Substitutions in a minibinder against a GntR family repressor

The target is the acetoin transport repressor, a GntR family protein from Lactiplantibacillus.

Target sequence: MPFATNGAPYYEQLVMQIKQQIVQEVLRPGDQLPSIRAMASEMHLNPNTVSKAYQILEHQRAVYTVKGRGTFVSESSQIATDSNAVDDLQTRLQSLLTEAQFLGISAQQVQAWVTTAYQKGESRDEYPS

Starting binder sequence: SEFERAVRRLLEEVARMSPEERERFVRVLPEIVRRAGPESAGQRFFLGQALLDRVEAEARAAQ

Here is the predicted structure of the unmutated complex.
Amino acid sequence: MPFATNGAPYYEQLVMQIKQQIVQEVLRPGDQLPSIRAMASEMHLNPNTVSKAYQILEHQRAVYTVKGRGTFVSESSQIATDSNAVDDLQTRLQSLLTEAQFLGISAQQVQAWVTTAYQKGESRDEYPS
Amino acid sequence: SEFERAVRRLLEEVARMSPEERERFVRVLPEIVRRAGPESAGQRFFLGQALLDRVEAEARAAQ
């Protein structure tokens, strides 16, 4: 499975891939993630890299571990977003937007990027059109 | 297996899609993955990621 070689650590990329599938509801609350070894084998990663990604997801309450059973996607109501995480995200986004303006990227282009990113989540609706 | 053949068929379909068809495909991808009937959430994860990766690769090739 392709991981970008553009600087982000592979464990961060895996965290984002799992979050993406949770947001898109390919993985739904209560679904079991692959075991660390199965994920490492399929994604061609060191098991320690996968373990780190799962620990990050658990710390963020995106998943939970049941001893002897495995790791599972959390209920949406249990994914408690504290205000510090939201503020940090906003600060990082503001920095990216400043860089986009420096590069001459218009607000309309940024809005198109946002629309595309959020449309992937809308396919979970019972009325897709 | 039948699941693996279905996955291969889906990946080949993506390669023939226009940019508009690929956009529609991505919007309904979660439902496609669930209806393809994988035995476990792990297989759903791997199928979902494979399809997303293929869509991105085809978009880059089309420029």

All structures and outcomes here are computed predictions, and none has been tested by experiment.

With Pro30 to Ala and Asp53 to Arg, the binder is predicted to grip the target less well, so the starting design remains the incumbent, the best so far. Pro30, in binder helix 2, rests on target Gln24 and Val26, while Asp53, in helix 3, meets target Pro2. The mutant cannot be placed reliably, perhaps because it disturbs both patches.

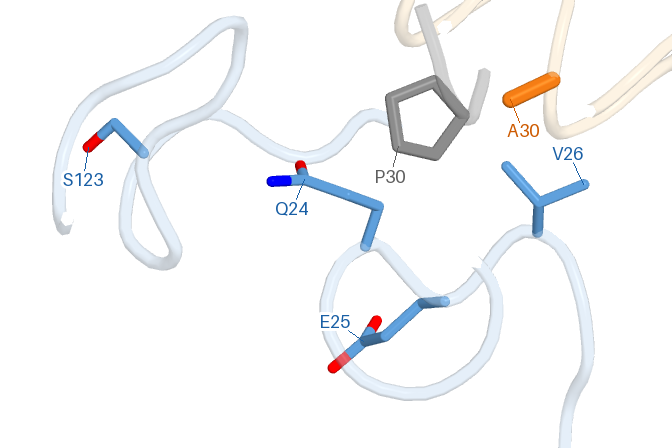
Pro30 to Ala near target Gln24 and Val26, with the old side chain gray, the new one orange and target residues blue. Dashes in these pictures mark polar contacts in a single prediction; the discussion ignores those that don't recur across predictions.

When Gly42 to Arg and Arg44 to Val are applied, predicted binding weakens. Valine cannot keep the salt bridge from binder Arg44 to target Asp31. Binder Gly42 only grazes target Gln32 and Pro34, and an arginine there may crowd them.

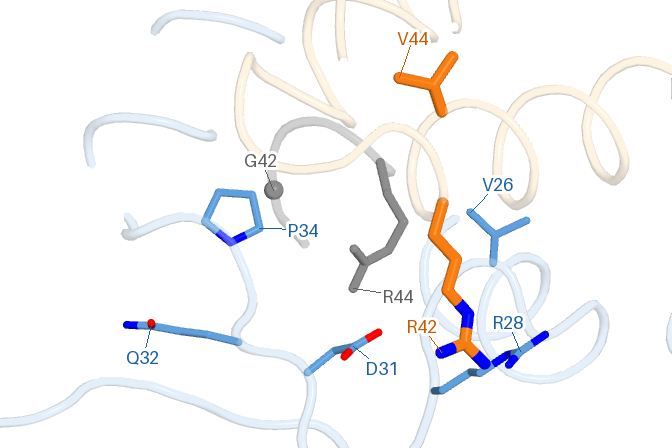
Gly42 to Arg and Arg44 to Val, overlaid on the incumbent's pose near target Asp31, Gln32 and Pro34.

For Pro30 to Asn with Ala41 to Lys, computed affinity worsens. The proline ring is again removed, and Ala41, which fits against target Asp31 and Gln32, becomes long and charged. Lysine could in principle pair with that aspartate, but no dependable pose emerges to show it.

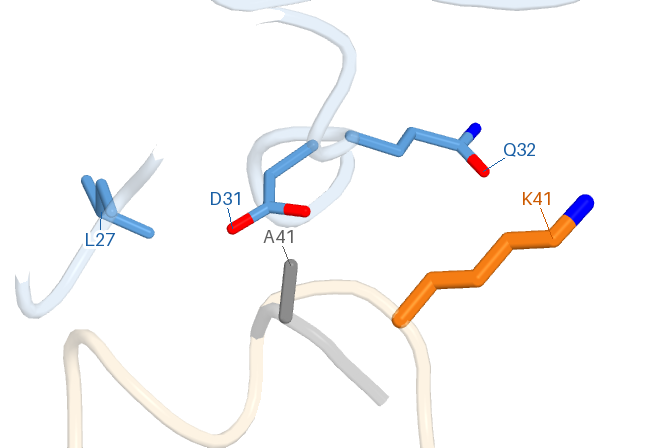
Ala41 to Lys, overlaid on the incumbent's pose near target Leu27, Asp31 and Gln32.

In the mutant carrying Arg34 to Glu and Leu52 to Ser, modelled engagement fades. Binder Arg34 lies against the like-charged target Arg28, but also forms a salt bridge with target Asp31 and a hydrogen bond to the backbone of target Glu25. Glutamate might suit the arginine yet repel the aspartate. Serine may also lose the light contact of Leu52 with target Gln20 and Gln24.

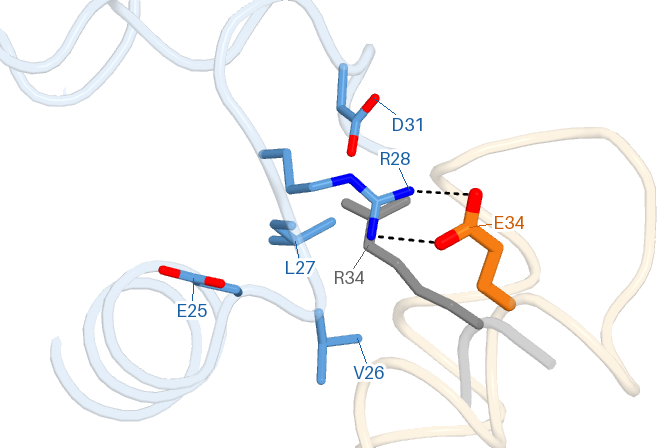
Arg34 to Glu beside target Glu25, Arg28 and Asp31.

Once Phe45 to Arg and Leu52 to Ile are introduced, the binder is expected to hold more loosely. Phe45, in helix 3, nestles among target Ile18, Gln21, Leu27 and Met39. Burying a charge in this largely nonpolar patch is probably costlier than exchanging leucine for its isomer, though the effects are not separated.

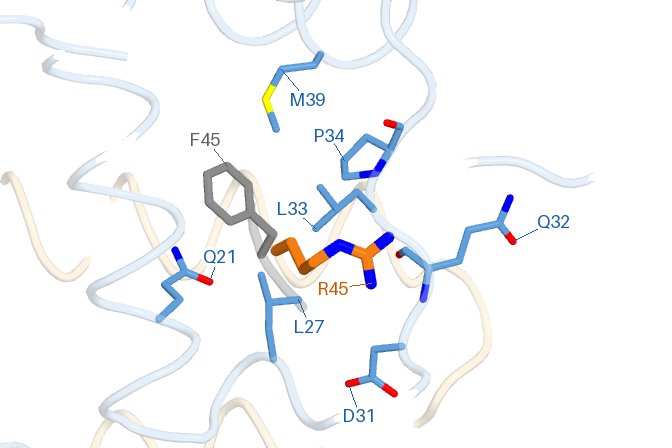
Phe45 to Arg, overlaid on the incumbent's pose near target Gln21, Leu27 and Met39.

Val26 to Asp and Gln49 to Leu, placed in the incumbent, shift predicted binding unfavorably. Binder Gln49 lies against target Gln17 and hydrogen bonds to target Gln21, a bond that leucine's side chain cannot make. Binder Val26 touches target Lys120, and any attraction an aspartate gains there appears insufficient.

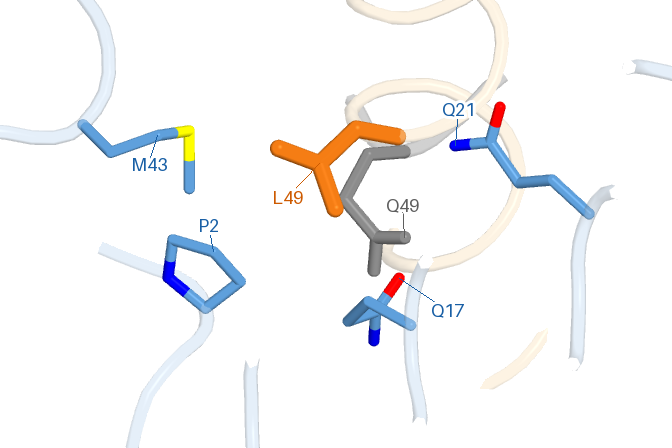
Gln49 to Leu beside target Gln17, Gln21 and Met43.

With Val26 to Trp and Leu52 to Ser, the modelled grip is poorer. Tryptophan may be too bulky where valine meets target Lys120. Both mutants containing Ser52 fare worse, so the leucine may matter more than its light contacts suggest, although neither tests it alone.

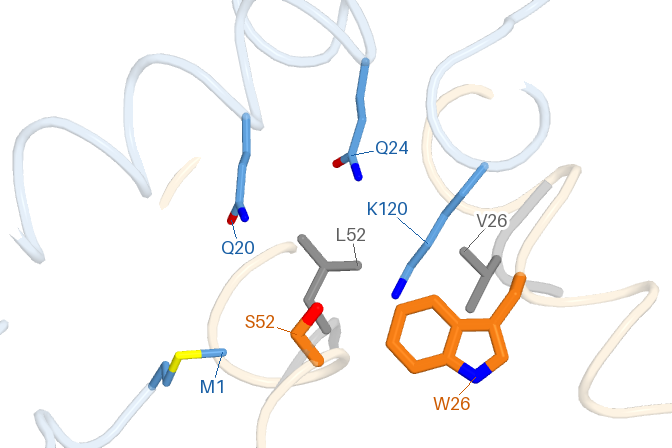
Val26 to Trp and Leu52 to Ser with target Gln20, Gln24 and Lys120.

When Ala41 to Leu and Phe45 to Ala are applied, contact with the target is expected to weaken. A methyl group probably leaves the phenylalanine's site underfilled, while leucine adds bulk beside target Asp31 and Gln32, a polar spot unlikely to reward it.

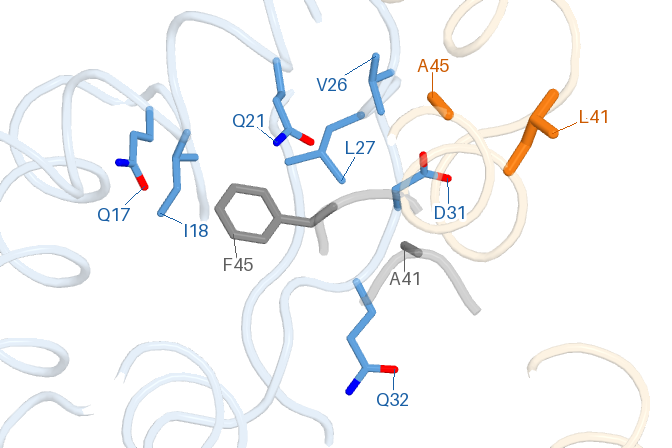
Ala41 to Leu and Phe45 to Ala, overlaid on the incumbent's pose near target Ile18, Leu27, Asp31 and Gln32.

For Val28 to Leu with Arg44 to His, predicted affinity falls. Binder Val28 merely brushes target Ser123, so the likelier cause is loss of the salt bridge to target Asp31. Histidine is shorter than arginine and mostly uncharged at neutral pH.

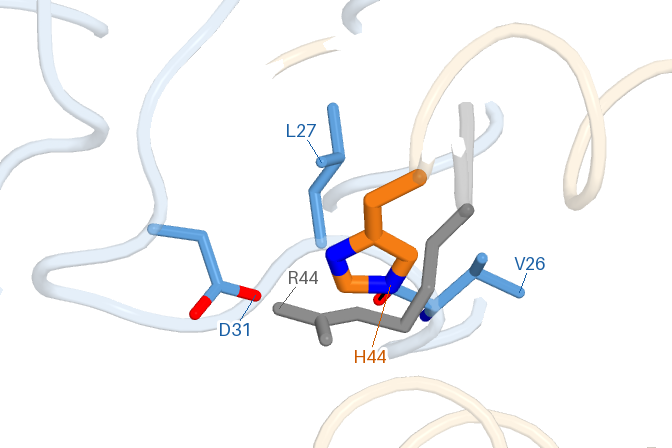
Arg44 to His beside target Val26, Leu27 and Asp31.

In the mutant with Arg27 to Ser and Phe45 to Val, computed engagement declines. Binder Arg27 has only glancing contact with target Gln119 and Ser123, which points toward position 45. Valine is nonpolar but presumably too short to span the patch that the ring covers.

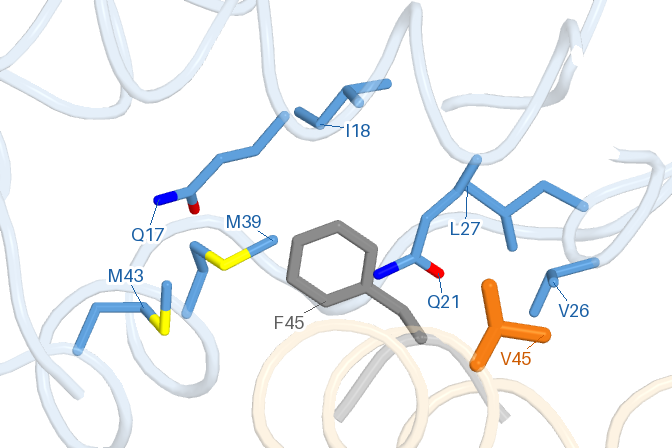
Phe45 to Val, overlaid on the incumbent's pose near target Ile18, Leu27 and Met39.

Once Val33 to Asp, Arg44 to Tyr, Phe45 to Asn and Phe46 to Asn are combined, predicted binding loosens, and the starting design still stands. Binder Val33 contacts target Val26, and Phe46 covers target Pro34, Met39, Glu42 and Met43. The mutant has no trustworthy bound arrangement, plausibly because much of its nonpolar face turns polar and the Arg44 salt bridge goes too.

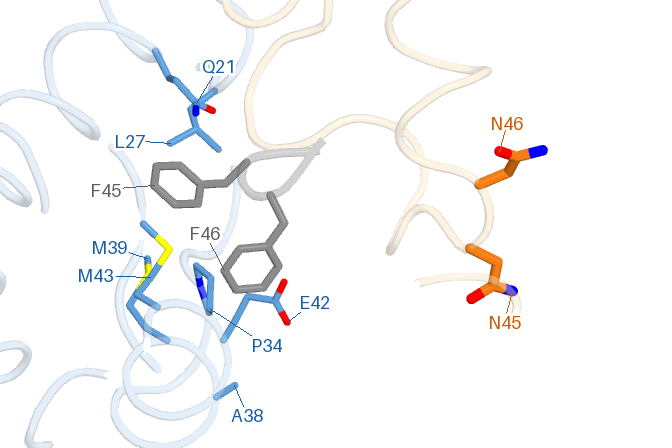
Phe45 to Asn and Phe46 to Asn, overlaid on the incumbent's pose near target Leu27, Pro34, Met39 and Met43.

Ala6 to Glu, Val7 to Ala, Phe25 to Trp and Gly48 to His together shift predicted binding favorably, and this mutant becomes the incumbent. Where Gly48 scarcely reaches target Gln21, histidine hydrogen bonds to it and lies against both it and target Val26. Binder Arg34 and Arg44 gain hydrogen bonds to the target backbone at Gln24 and Val26, respectively, while Val33 loses target Val26 and Ala41 loses target Gln32. Binder positions 6, 7 and 25 make no lasting target contact before or after, but could affect how the helices settle, so histidine cannot be given the credit.

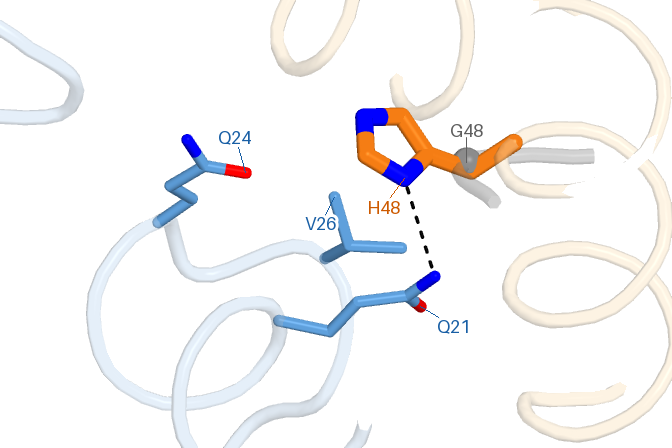
Gly48 to His beside target Gln21, Gln24 and Val26.

With Ala41 to Leu, Phe45 to Ser, His48 to Gln and Gln49 to Thr, the predicted grip is far worse than the new incumbent's. All lie in helix 3, where Ala41 meets target Asp31, His48 bonds to target Gln21 and Gln49 now makes only light contact. The greatest loss is probably Phe45, whose packing here extends to target Met43.

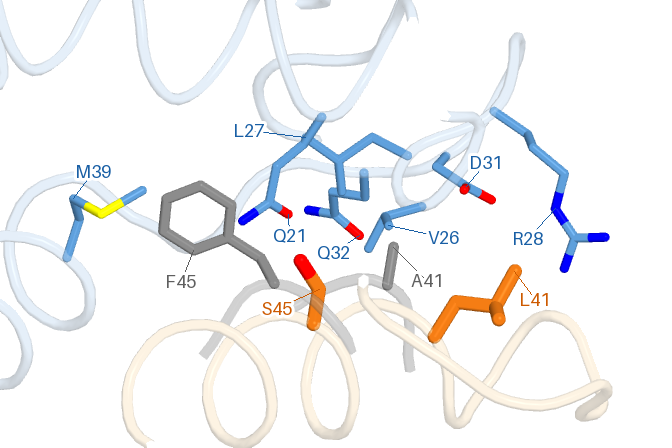
Phe45 to Ser and Ala41 to Leu, overlaid on the incumbent's pose near target Gln21, Leu27, Asp31 and Met39.

When Ala15 to Pro and His48 to Gly are applied, modelled binding weakens greatly. Glycine gives up the histidine's hydrogen bond and packing. Ala15 has no steady contact with the target, but it sits in binder helix 1, where a proline, lacking a backbone amide hydrogen, could disrupt the fold.

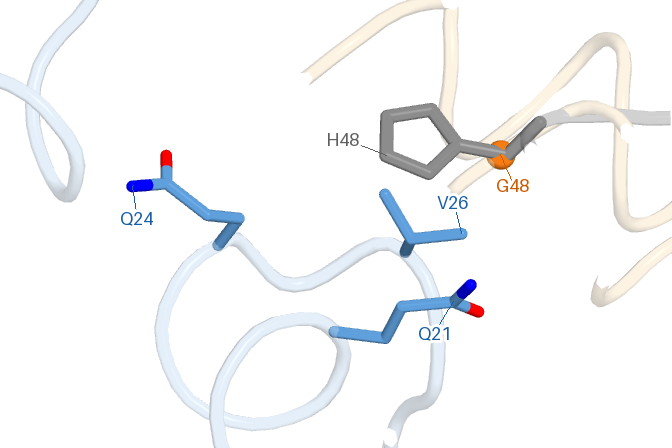
His48 to Gly beside target Gln21, Gln24 and Val26.

For Arg44 to Glu with Asp53 to His, computed affinity drops sharply. Glutamate would face target Asp31 with a like charge and cannot donate arginine's hydrogen bond to the backbone of target Val26. Binder Asp53 rests on target Met1 and Pro2 and bonds to the Met1 backbone, a fit that histidine may upset.

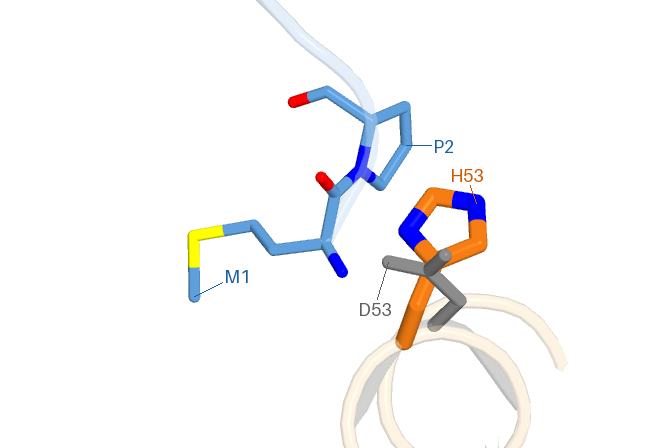
Asp53 to His, overlaid on the incumbent's pose near target Met1 and Pro2.

In the mutant with Val28 to Asn and His48 to Gly, predicted engagement intensifies greatly, and it becomes the incumbent. Binder Val28 has no steady contact, whereas asparagine skims target Gly121, Glu122 and Glu126, surroundings that may suit a polar amide. Gly48 only grazes target Gln21. Along helix 2, binder Val26 gains a backbone hydrogen bond to target Gln24, Leu29 meets target Val26, and Pro30 trades target Gln24 for Glu25, while Arg34 loses its bond to the Gln24 backbone.

Helix 2 may simply sit better, though these modest changes do not fully explain so large a gain. His48 is evidently dispensable here, which suggests that proline was the main liability in the earlier pairing with His48 to Gly.

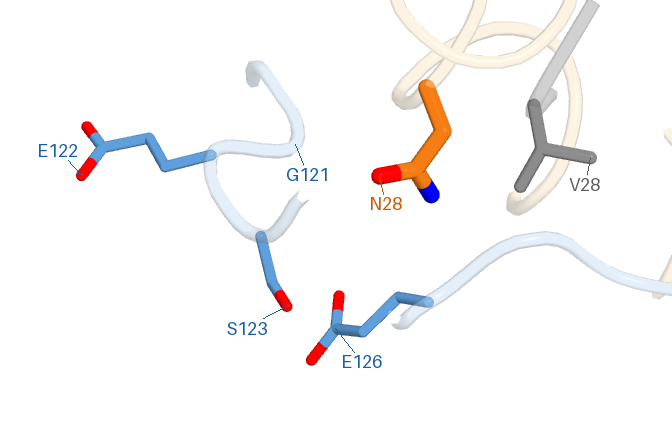
Val28 to Asn beside target Gly121, Glu122, Ser123 and Glu126.

Once Glu23 to Arg and Phe45 to Leu are introduced, the binder is predicted to hold far more loosely, and the incumbent stays. Binder Glu23 hardly reaches target Thr116, whereas Phe45 contacts target Gln17, Ile18, Gln21, Leu27, Met39 and Met43. Even leucine may be a poor substitute for the broad, flat ring, although the charge reversal could contribute.

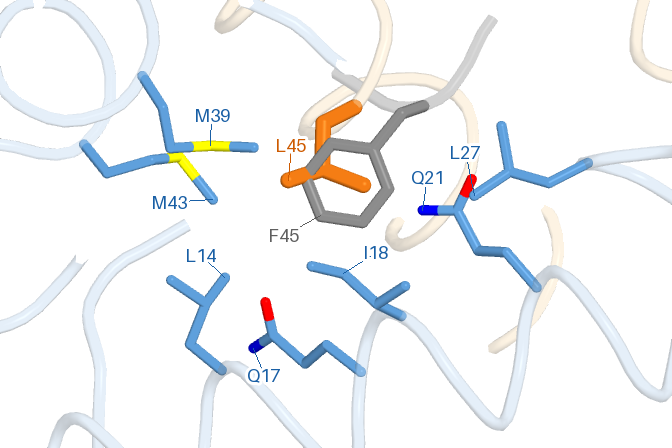
Phe45 to Leu among target Ile18, Gln21, Leu27, Met39 and Met43.

The best design overall carries Ala6 to Glu, Val7 to Ala, Phe25 to Trp and Val28 to Asn, with glycine restored at position 48. It ranks far above the start, and its interface is predicted with confidence.

Final binder sequence: SEFEREARRLLEEVARMSPEERERWVRNLPEIVRRAGPESAGQRFFLGQALLDRVEAEARAAQ

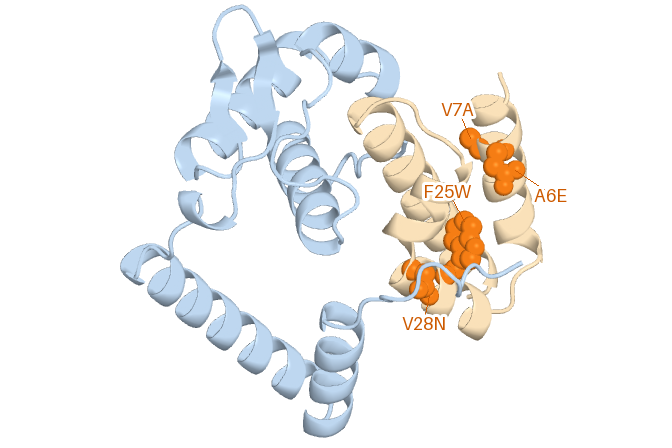
The whole final complex, with the target pale blue, the binder pale orange and side chains that differ from the start as orange spheres.

The predictions favor an interface centered on binder helix 3. Phe45 and Phe46 cover the nonpolar surface around target Ile18, Leu27, Pro34, Met39 and Met43, and Arg44 supplies a long, positive side chain for target Asp31 and the backbone of target Val26. Around them sit a small Ala41 against target Asp31, a polar Gln49 bonded to target Gln21, Leu52 on target Gln20 and Asp53 on target Pro2. In helix 2, nonpolar Leu29 and Pro30 cover target Val26, and the backbones of binder Val26 and Arg27 bond to target Gln24 and Gly121, respectively. The favored design also has a polar Asn28 at the rim and needs no side chain at position 48.

The predictions disfavor smaller or polar replacements for Phe45, loss of the positive charge at 44, added bulk at 41 or 42, replacement of Pro30 and a proline within helix 1. Each of these cautions is an inference, since every mutant combines substitutions.